# Minibinder substitutions against a sigma 70 region 4 protein from Peribacillus butanolivorans

Target sequence: MVDWVESQACRQVVEENGIDIWTLKEDVSNLLCQLTQKQREILLLKVNGGLKEREIASILEINQATVKVNLFRARKQLKYALQMQAVA

Starting binder sequence: SMTADELLAQVEKNANQILEIMKNPKLSKAEQKKVASLIIANMRLFKQLTKLIGKGKVSDDEFDKLIKSMKKLKDITEAFKAKLKAQEAAAQ

Co-folded model of the target and the binder:
């Protein structure tokens, strides 16, 4: 979708900078969709809520080891996905 | 070259400038250009941070901040689009 670039002012900035501004915006949503539901839930509690791993474990009623594994896997998957986009 | 921490600080500074401009209910064309330029600047900074990830120079805490900043820029971009759409509709 390119709706926000339809403004003449925005179109000028996009053209002058020669940058594909569309890719990164869409990538955030696509990146998060690549995670399992559990991985995404735990990651977003960490990132948006600023919660410590122990607090996440308490909220979700799971052990802290499970939180740690899901954060590690979520970060690993997202790092891989970001690298694949950069290769393009 | 800039570290991950320095790049993330610049991303935050740019986002704060966008949010300050966005307090205006109607944006002038100059303000629209400034916001668009700051969004593009942050996308370039995210690309640089992605390169540092490949070099192993981004900590888990810095990576979490990057993801938070990417989500924040998405929200900012959606709010900006909505504001421009409303301004164009009102001008007709």
């Amino acid at each position: 979708m390119v709706d926000w670039v339809e403004s003449q002012a925005c179109r000028q900035v996009v053209e002058e900078n020669g940058i594909d501004i569309w890719t990164l915006k869409e990538d955030v949503s696509n990146l998060l969709c690549q995670l399992t539901q559990k991985q995404r839930e735990i990651l977003l509690l960490k990132v948006n809520g600023g919660l410590k791993e122990r607090e996440i474990a308490s909220i979700l009623e799971i052990n802290q080891a499970t939180v740690k594994v899901n954060l590690f896997r979520a970060r690993k998957q997202l790092k891989y996905a970001l690298q694949m986009q950069a290769v393009a | 070259s800039m570290t991950a921490d320095e790049l993330l600080a610049q991303v935050e500074k740019n986002a704060n400038q966008i949010l300050e401009i966005m307090k205006n209910p109607k944006l002038s064309k100059a303000e629209q250009k400034k916001v668009a330029s700051l969004i593009i600047a942050n996308m370039r900074l995210f690309k640089q941070l992605t390169k540092l990830i490949g070099k192993g120079k981004v900590s888990d805490d810095e990576f979490d901040k990057l993801i938070k900043s990417m989500k924040k820029l998405k929200d900012i971009t959606e709010a900006f689009k909505a504001k421009l759409k409303a301004q164009e509709a009102a001008a007709q």

The target is the RNA polymerase sigma factor 70 region 4 type 2 domain-containing protein of Peribacillus butanolivorans, or possibly one domain of it. The 92-residue minibinder meets it with helices 2 and 3. At one end of the site are target W4, A9, C10 and V13, followed by a loop carrying I19 and I21. The target surface continues over the nonpolar L24, V28, L44, V47, L78 and L82 to the basic R75 and K79.

All structures and binding changes here are computed from predicted interfaces, not measured. Each candidate makes two binder substitutions in the template, which is the best design so far and initially the starting binder. Below, target residues are labelled as such, and all others belong to the binder.

## Q32→H and F63→S

With Q32→H and F63→S, the binder is predicted to bind much more weakly. F63, on helix 3, nestles among target R75, L78, K79 and L82, whereas serine only grazes the basic pair. On helix 2, histidine loses the hydrogen bond from Q32 to target S7. Removing the large aromatic ring is a likely cost, though the two effects are not separated.

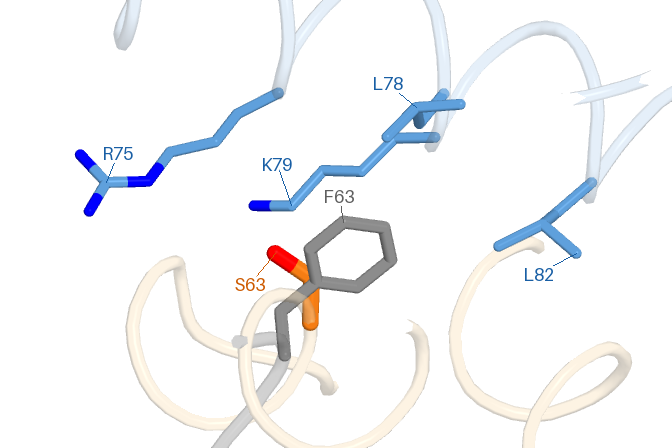
F63→S beside target R75, L78, K79 and L82, with the old side chain gray, the new one orange and target residues blue. Throughout, dashed lines are the polar contacts of just the one model drawn; the text counts only contacts that most of the models share.

## K29→Q and D60→Y

The combination of K29→Q and D60→Y is predicted to be very harmful. The candidate cannot be placed reliably on the target, so its contacts are unknown. In the template, K29 on helix 2 hardly reaches target A9, while D60 on helix 3 forms salt bridges with target R75 and K79. Tyrosine lacks the negative charge, making it the likelier cause.

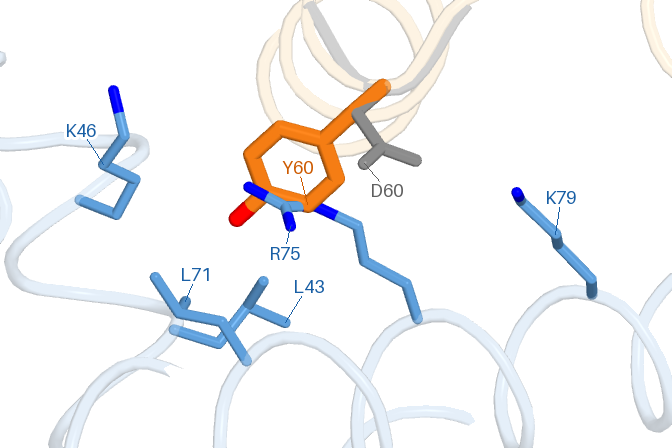
D60→Y overlaid on the template's pose, near target R75 and K79.

## F63→L and I67→K

A candidate carrying F63→L and I67→K is predicted to bind far more weakly, and has no dependable modelled position. In the template, F63 and I67 both rest against target L78, and I67 also meets target V47. Leucine offers less surface than phenylalanine, and lysine brings a charge to a nonpolar patch. Either could unsettle helix 3.

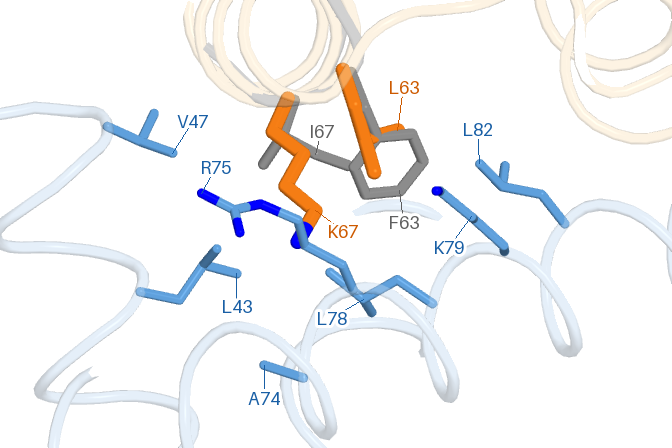
F63→L and I67→K overlaid on the template's pose, near target V47, R75, L78, K79 and L82.

## M43→L and I53→K

Together, M43→L and I53→K on helix 2 are predicted to be strongly harmful. Flexible M43 lies against target I21 and L24, but the branched leucine meets target T23 instead. K53 keeps isoleucine's contact with target K79, while D60 loses its salt bridge to that residue. A poorer nonpolar fit and neighbouring positive charges may both contribute.

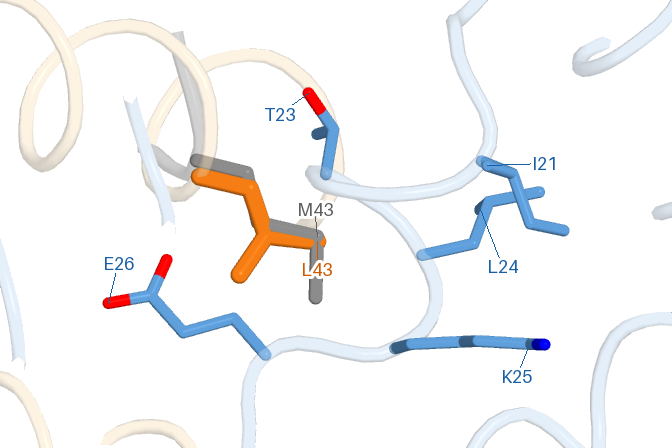
M43→L with target I21, T23 and L24.

## K29→D and A36→V

After K29→D and A36→V, the binder is predicted to bind more tightly. D29 settles against target A9, which lysine only brushed. V36, on helix 2, meets target C10 and V13 as alanine did, with more nonpolar bulk. A closer fit here may outweigh the contacts lost between I40 and target V13 and between R44 and target I19. Both substitutions enter the template.

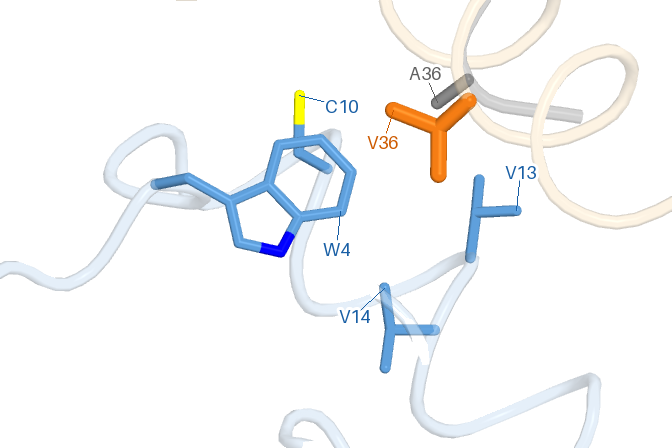
A36→V with target W4, C10, V13 and V14.

## D29→I and M70→W

Introducing D29→I and M70→W into the new template is predicted to be harmful. Isoleucine stays against target A9. On helix 3, tryptophan keeps methionine's contacts with target V28 and L82 and adds target L31. The contacts do not explain the decline, and touching more of the target is evidently no guarantee of improvement.

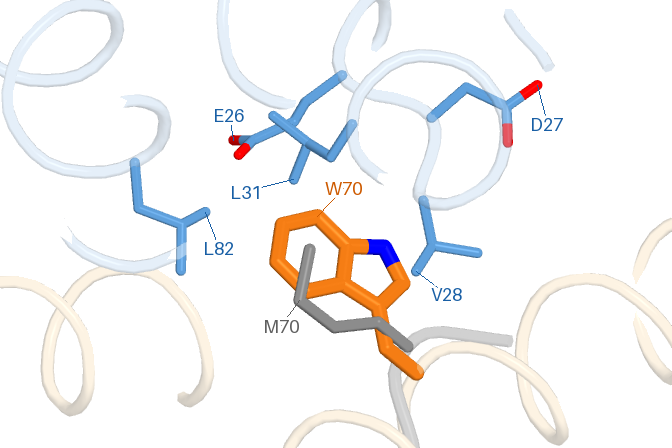
M70→W with target V28, L31 and L82.

## M43→N and M70→D

The candidate with M43→N and M70→D is predicted to bind more weakly. N43 remains beside target L24 but presents a polar amide to it. D70 gives up methionine's contact with target L82 and, although it hydrogen-bonds to the backbone of target V28, sits close to the acidic target D27. Repulsion and lost nonpolar surface are plausible costs.

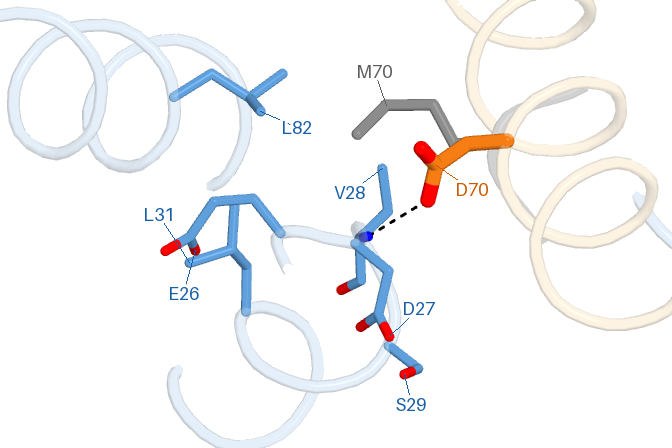
M70→D with target D27, V28, L31 and L82.

## D64→V and K74→F

Pairing D64→V with K74→F on helix 3 is predicted to be very harmful. D64 lies against target V47 and forms a salt bridge with target R75, while valine only skims them. Position 74 moves its contact from target V28 to target K25. The missing charge pair is a reasonable explanation, though the bulky phenylalanine may share responsibility.

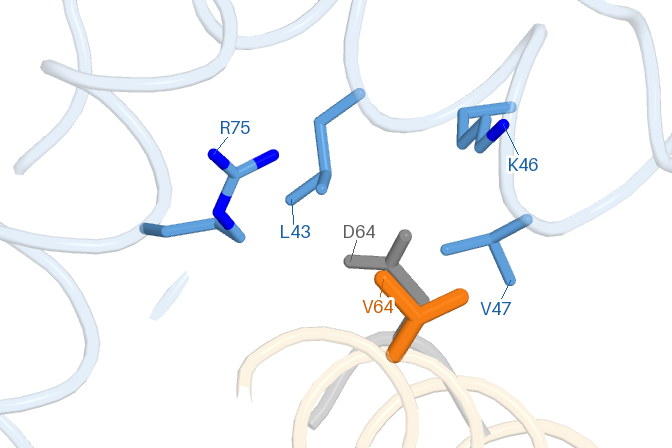
D64→V with target K46, V47 and R75.

## V36→A and K71→A

V36→A and K71→A are predicted to be harmless together, but bring no gain, so the template stays. Alanine at 36 still reaches target C10 and V13. On helix 3, A71 loses lysine's contacts with target L32 and L44, which therefore seem dispensable. Valine may not be essential to the earlier gain either, unless the two changes offset each other.

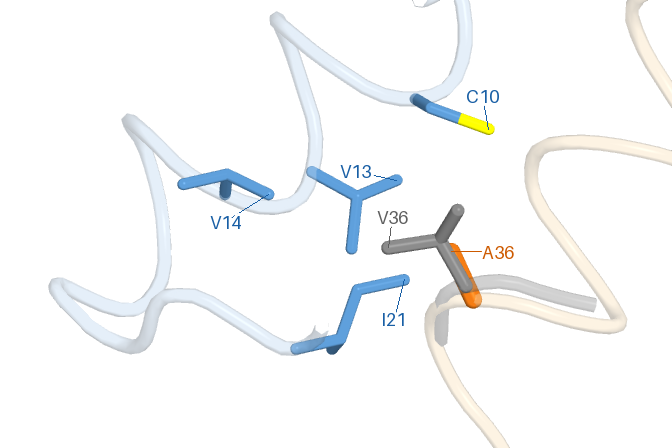
V36→A with target C10, V13, V14 and I21.

## T50→S and M70→K

With T50→S and M70→K, predicted binding is about the same, and neither is kept. On helix 2, serine largely loses threonine's hold on target L82 and Q83. K70 preserves the contacts with target V28 and L82, presumably because lysine's long, flexible hydrocarbon stem can stand in for methionine. A new salt bridge from K74 to target D27 may offer some compensation.

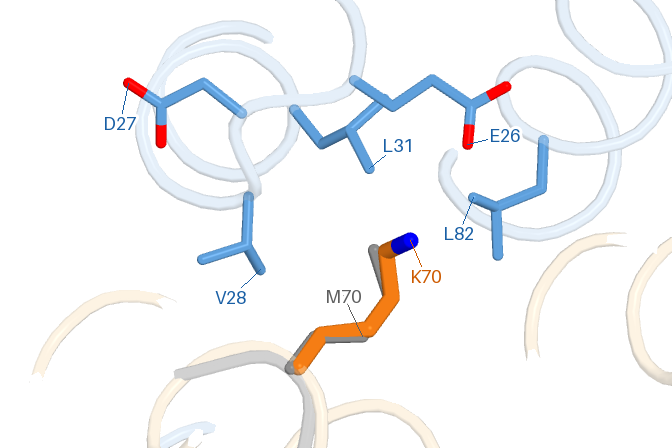
M70→K with target D27, V28 and L82.

## S37→G and D60→L

The binder is predicted to bind much more weakly with S37→G and D60→L, and no trustworthy arrangement of the complex emerges. In the template, S37 is only marginally in contact with target V13, but glycine could destabilize helix 2. Leucine, though shaped somewhat like aspartate, cannot replace its salt bridges with target R75 and K79.

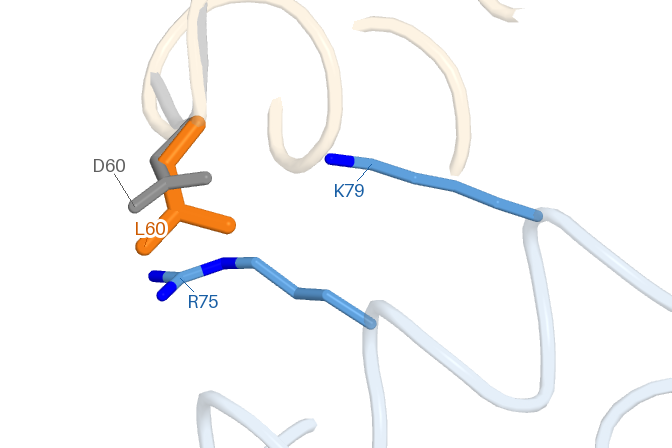
D60→L overlaid on the template's pose, beside target R75 and K79.

## R44→Y and F80→K

Combining R44→Y and F80→K is predicted to be harmful. R44 on helix 2 hydrogen-bonds to target N17, including its backbone, and F80 on helix 3 leans on target C10. Neither replacement holds a stable contact. The binder shifts and loses its contacts with target S7 and A9, suggesting that one or both original residues help seat this end of the interface.

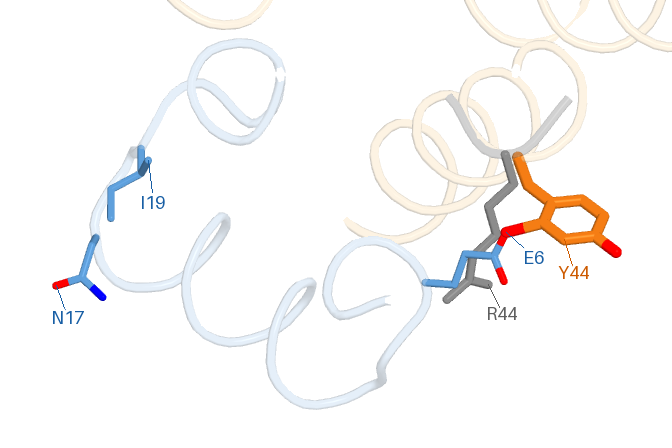
R44→Y with target E6, N17 and I19.

## V36→F and G54→T

V36→F with G54→T leaves predicted binding essentially unchanged, and the template stands. Phenylalanine keeps target C10 and V13 and extends to target W4 and V14, but R44 loses its hydrogen bonds to target N17, so gains and losses may cancel. Position 54, on helix 2, stays at the fringe of target Q83.

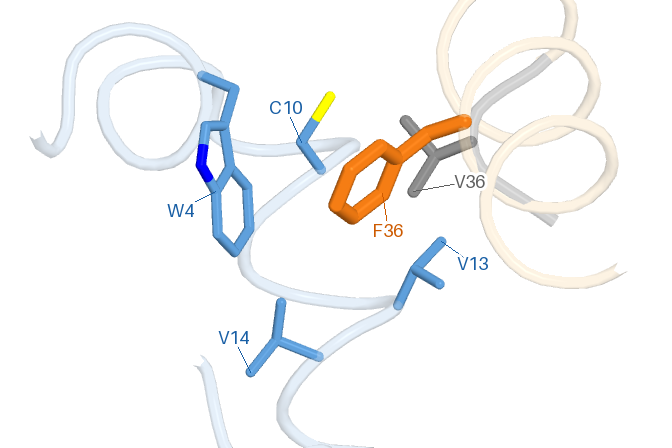
V36→F with target W4, C10, V13 and V14.

## G54→S and T77→E

The pair G54→S and T77→E is predicted to be harmless, without an improvement to carry forward. Serine, like glycine, scarcely meets target Q83. On helix 3, T77 rests against target W4, whereas glutamate only brushes target V2 and W4. Both positions appear fairly tolerant in this template.

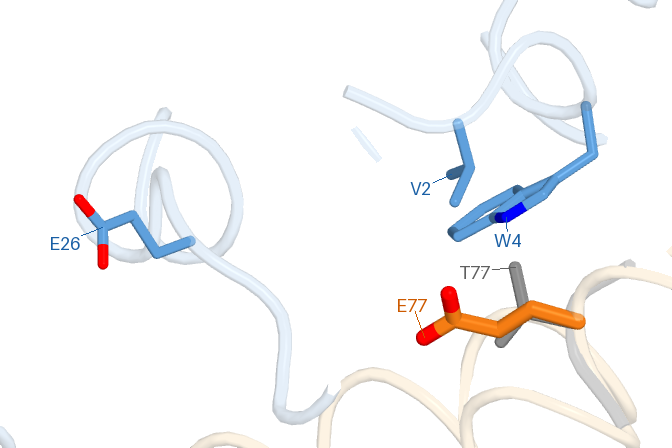
T77→E with target V2, W4 and E26.

## D60→W and K68→M

A binder bearing D60→W and K68→M is predicted to bind far more weakly. Tryptophan still lies against target R75, but the salt bridges to target R75 and K79 are gone. M68, on helix 3, keeps lysine's contact with target V47 and adds target N48. Extra bulk seems a poor exchange for the charge at position 60.

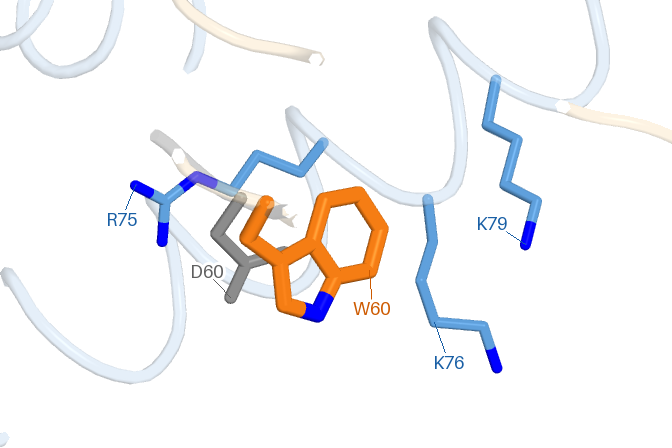
D60→W with target R75, K76 and K79.

## Q32→S and I67→Y

Making Q32→S and I67→Y together is predicted to be strongly harmful. The shorter serine loses the hydrogen bond to target S7. Tyrosine retains isoleucine's contacts with target V47 and L78 and spreads to target V28, L32 and L44, while K71 loses target L44. The larger ring may crowd this patch or bury its hydroxyl unfavorably, though the loss at 32 could also matter.

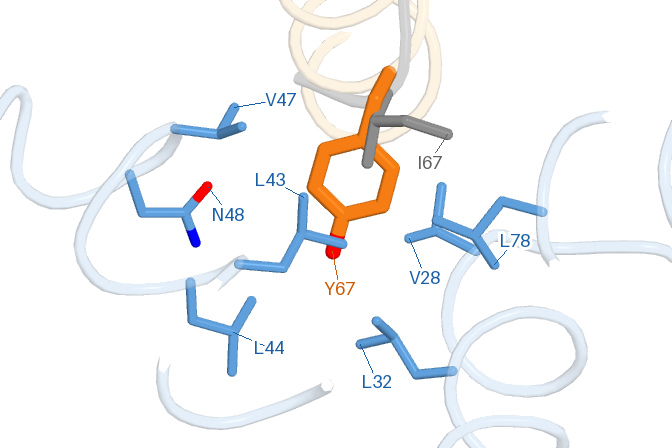
I67→Y with target V28, L32, L44, V47 and L78.

## D60→Q and L73→Y

With D60→Q and L73→Y, the candidate is predicted to bind more weakly. Glutamine touches target R75 but, being neutral, forms no salt bridge there or with target K79. On helix 3, position 73 goes from no consistent contact to a glancing one with target W4. Polarity alone apparently does not replace the charge of D60.

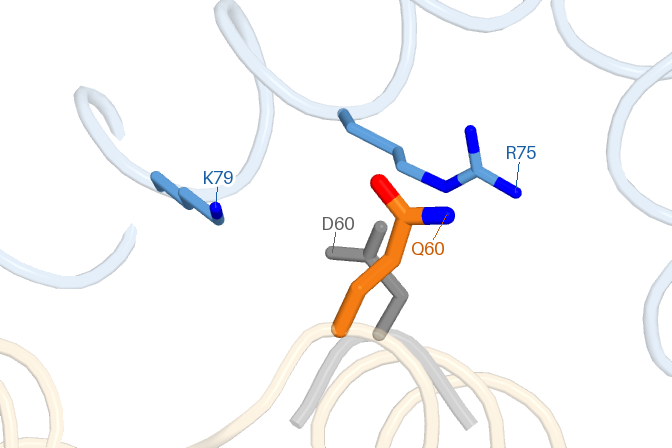
D60→Q with target R75 and K79.

## K34→R and K74→A

K34→R together with K74→A is predicted to be very helpful. Position 34, on helix 2, has no stable target contact before or after. K74 meets target V28, whereas alanine fits against target L24, K25 and V28. Its neighbours engage too: L73 reaches target L24, and D75 forms a salt bridge with target K25. The small side chain probably lets helix 3 sit closer, although an indirect contribution from R34 cannot be excluded. This candidate becomes the template.

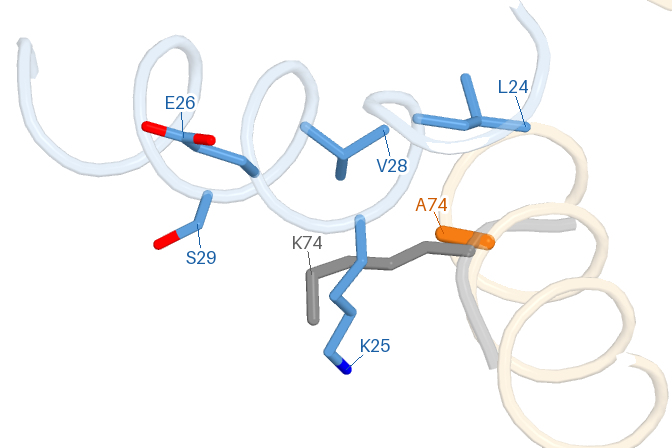
K74→A with target L24, K25 and V28.

## I40→L and K81→I

Adding I40→L and K81→I gives a candidate predicted to bind more weakly than the updated template. On helix 2, leucine keeps isoleucine's contacts with target N17, I19 and I21, but nearby M43 loses target I21. On helix 3, K81 spans target W4 and W22, while the shorter isoleucine reaches only the latter. Altered branching at 40 or reduced reach at 81 could account for the decline.

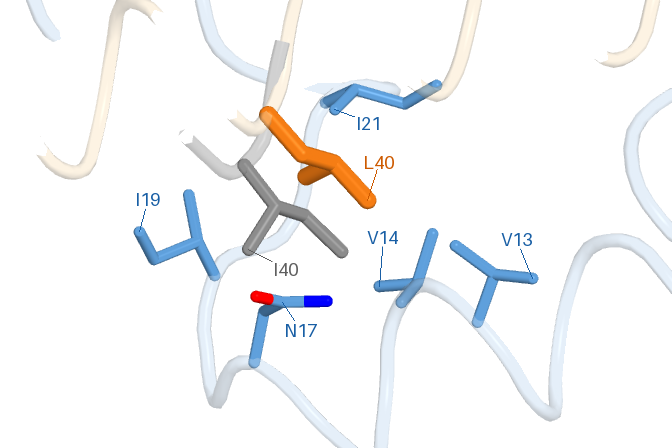
I40→L with target N17, I19 and I21.

## The design with K29→D, K34→R, A36→V and K74→A

The best design overall carries these four substitutions and is predicted to bind much more tightly than the starting binder, with a confidently modelled interface.

Final binder sequence: SMTADELLAQVEKNANQILEIMKNPKLSDAEQKRVVSLIIANMRLFKQLTKLIGKGKVSDDEFDKLIKSMKKLADITEAFKAKLKAQEAAAQ

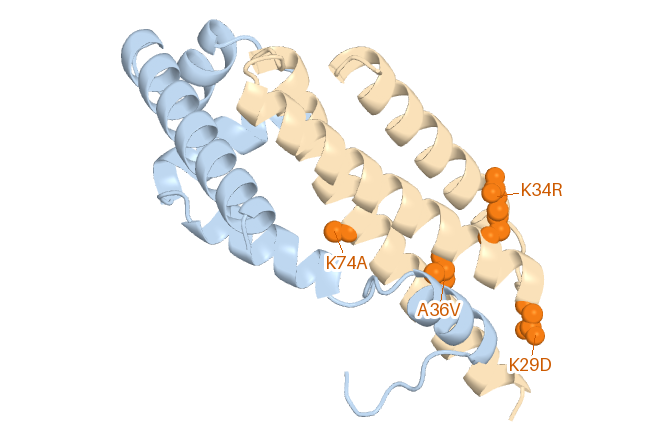
The final complex, with the target pale blue, the binder pale orange and side chains that differ from the start as orange spheres.

## What this target wants from a binder

Because substitutions come in pairs, preferences at single positions are inferences. The predictions most consistently favor a negative charge at 60, facing target R75 and K79: every candidate that replaces D60 fares worse. They also favor keeping the acidic D64, the aromatic F63 against target L78 and L82, and the medium-sized, nonpolar I67 beside it.

Further along helix 3, the predictions favor a small residue at 74, with L73 and D75 engaging target L24 and K25. Position 70 appears to suit a flexible chain such as methionine or lysine. The ring of F80 and the long chain of K81 together cover target C10, W4 and W22. On helix 2, the favored pattern is hydrogen bonding from Q32 and R44 to target S7 and N17, with nonpolar I40 and M43 against target I19 and I21. D29 with V36 is preferred to the starting pair, although position 36 accepts nonpolar side chains from alanine to phenylalanine.

The predictions argue against removing the charge at 60 or 64, shrinking 63, putting lysine or tyrosine at 67, or placing bulk at 74. They also disfavor like charges across the interface, such as lysine at 53 beside target K79 or aspartate at 70 beside target D27.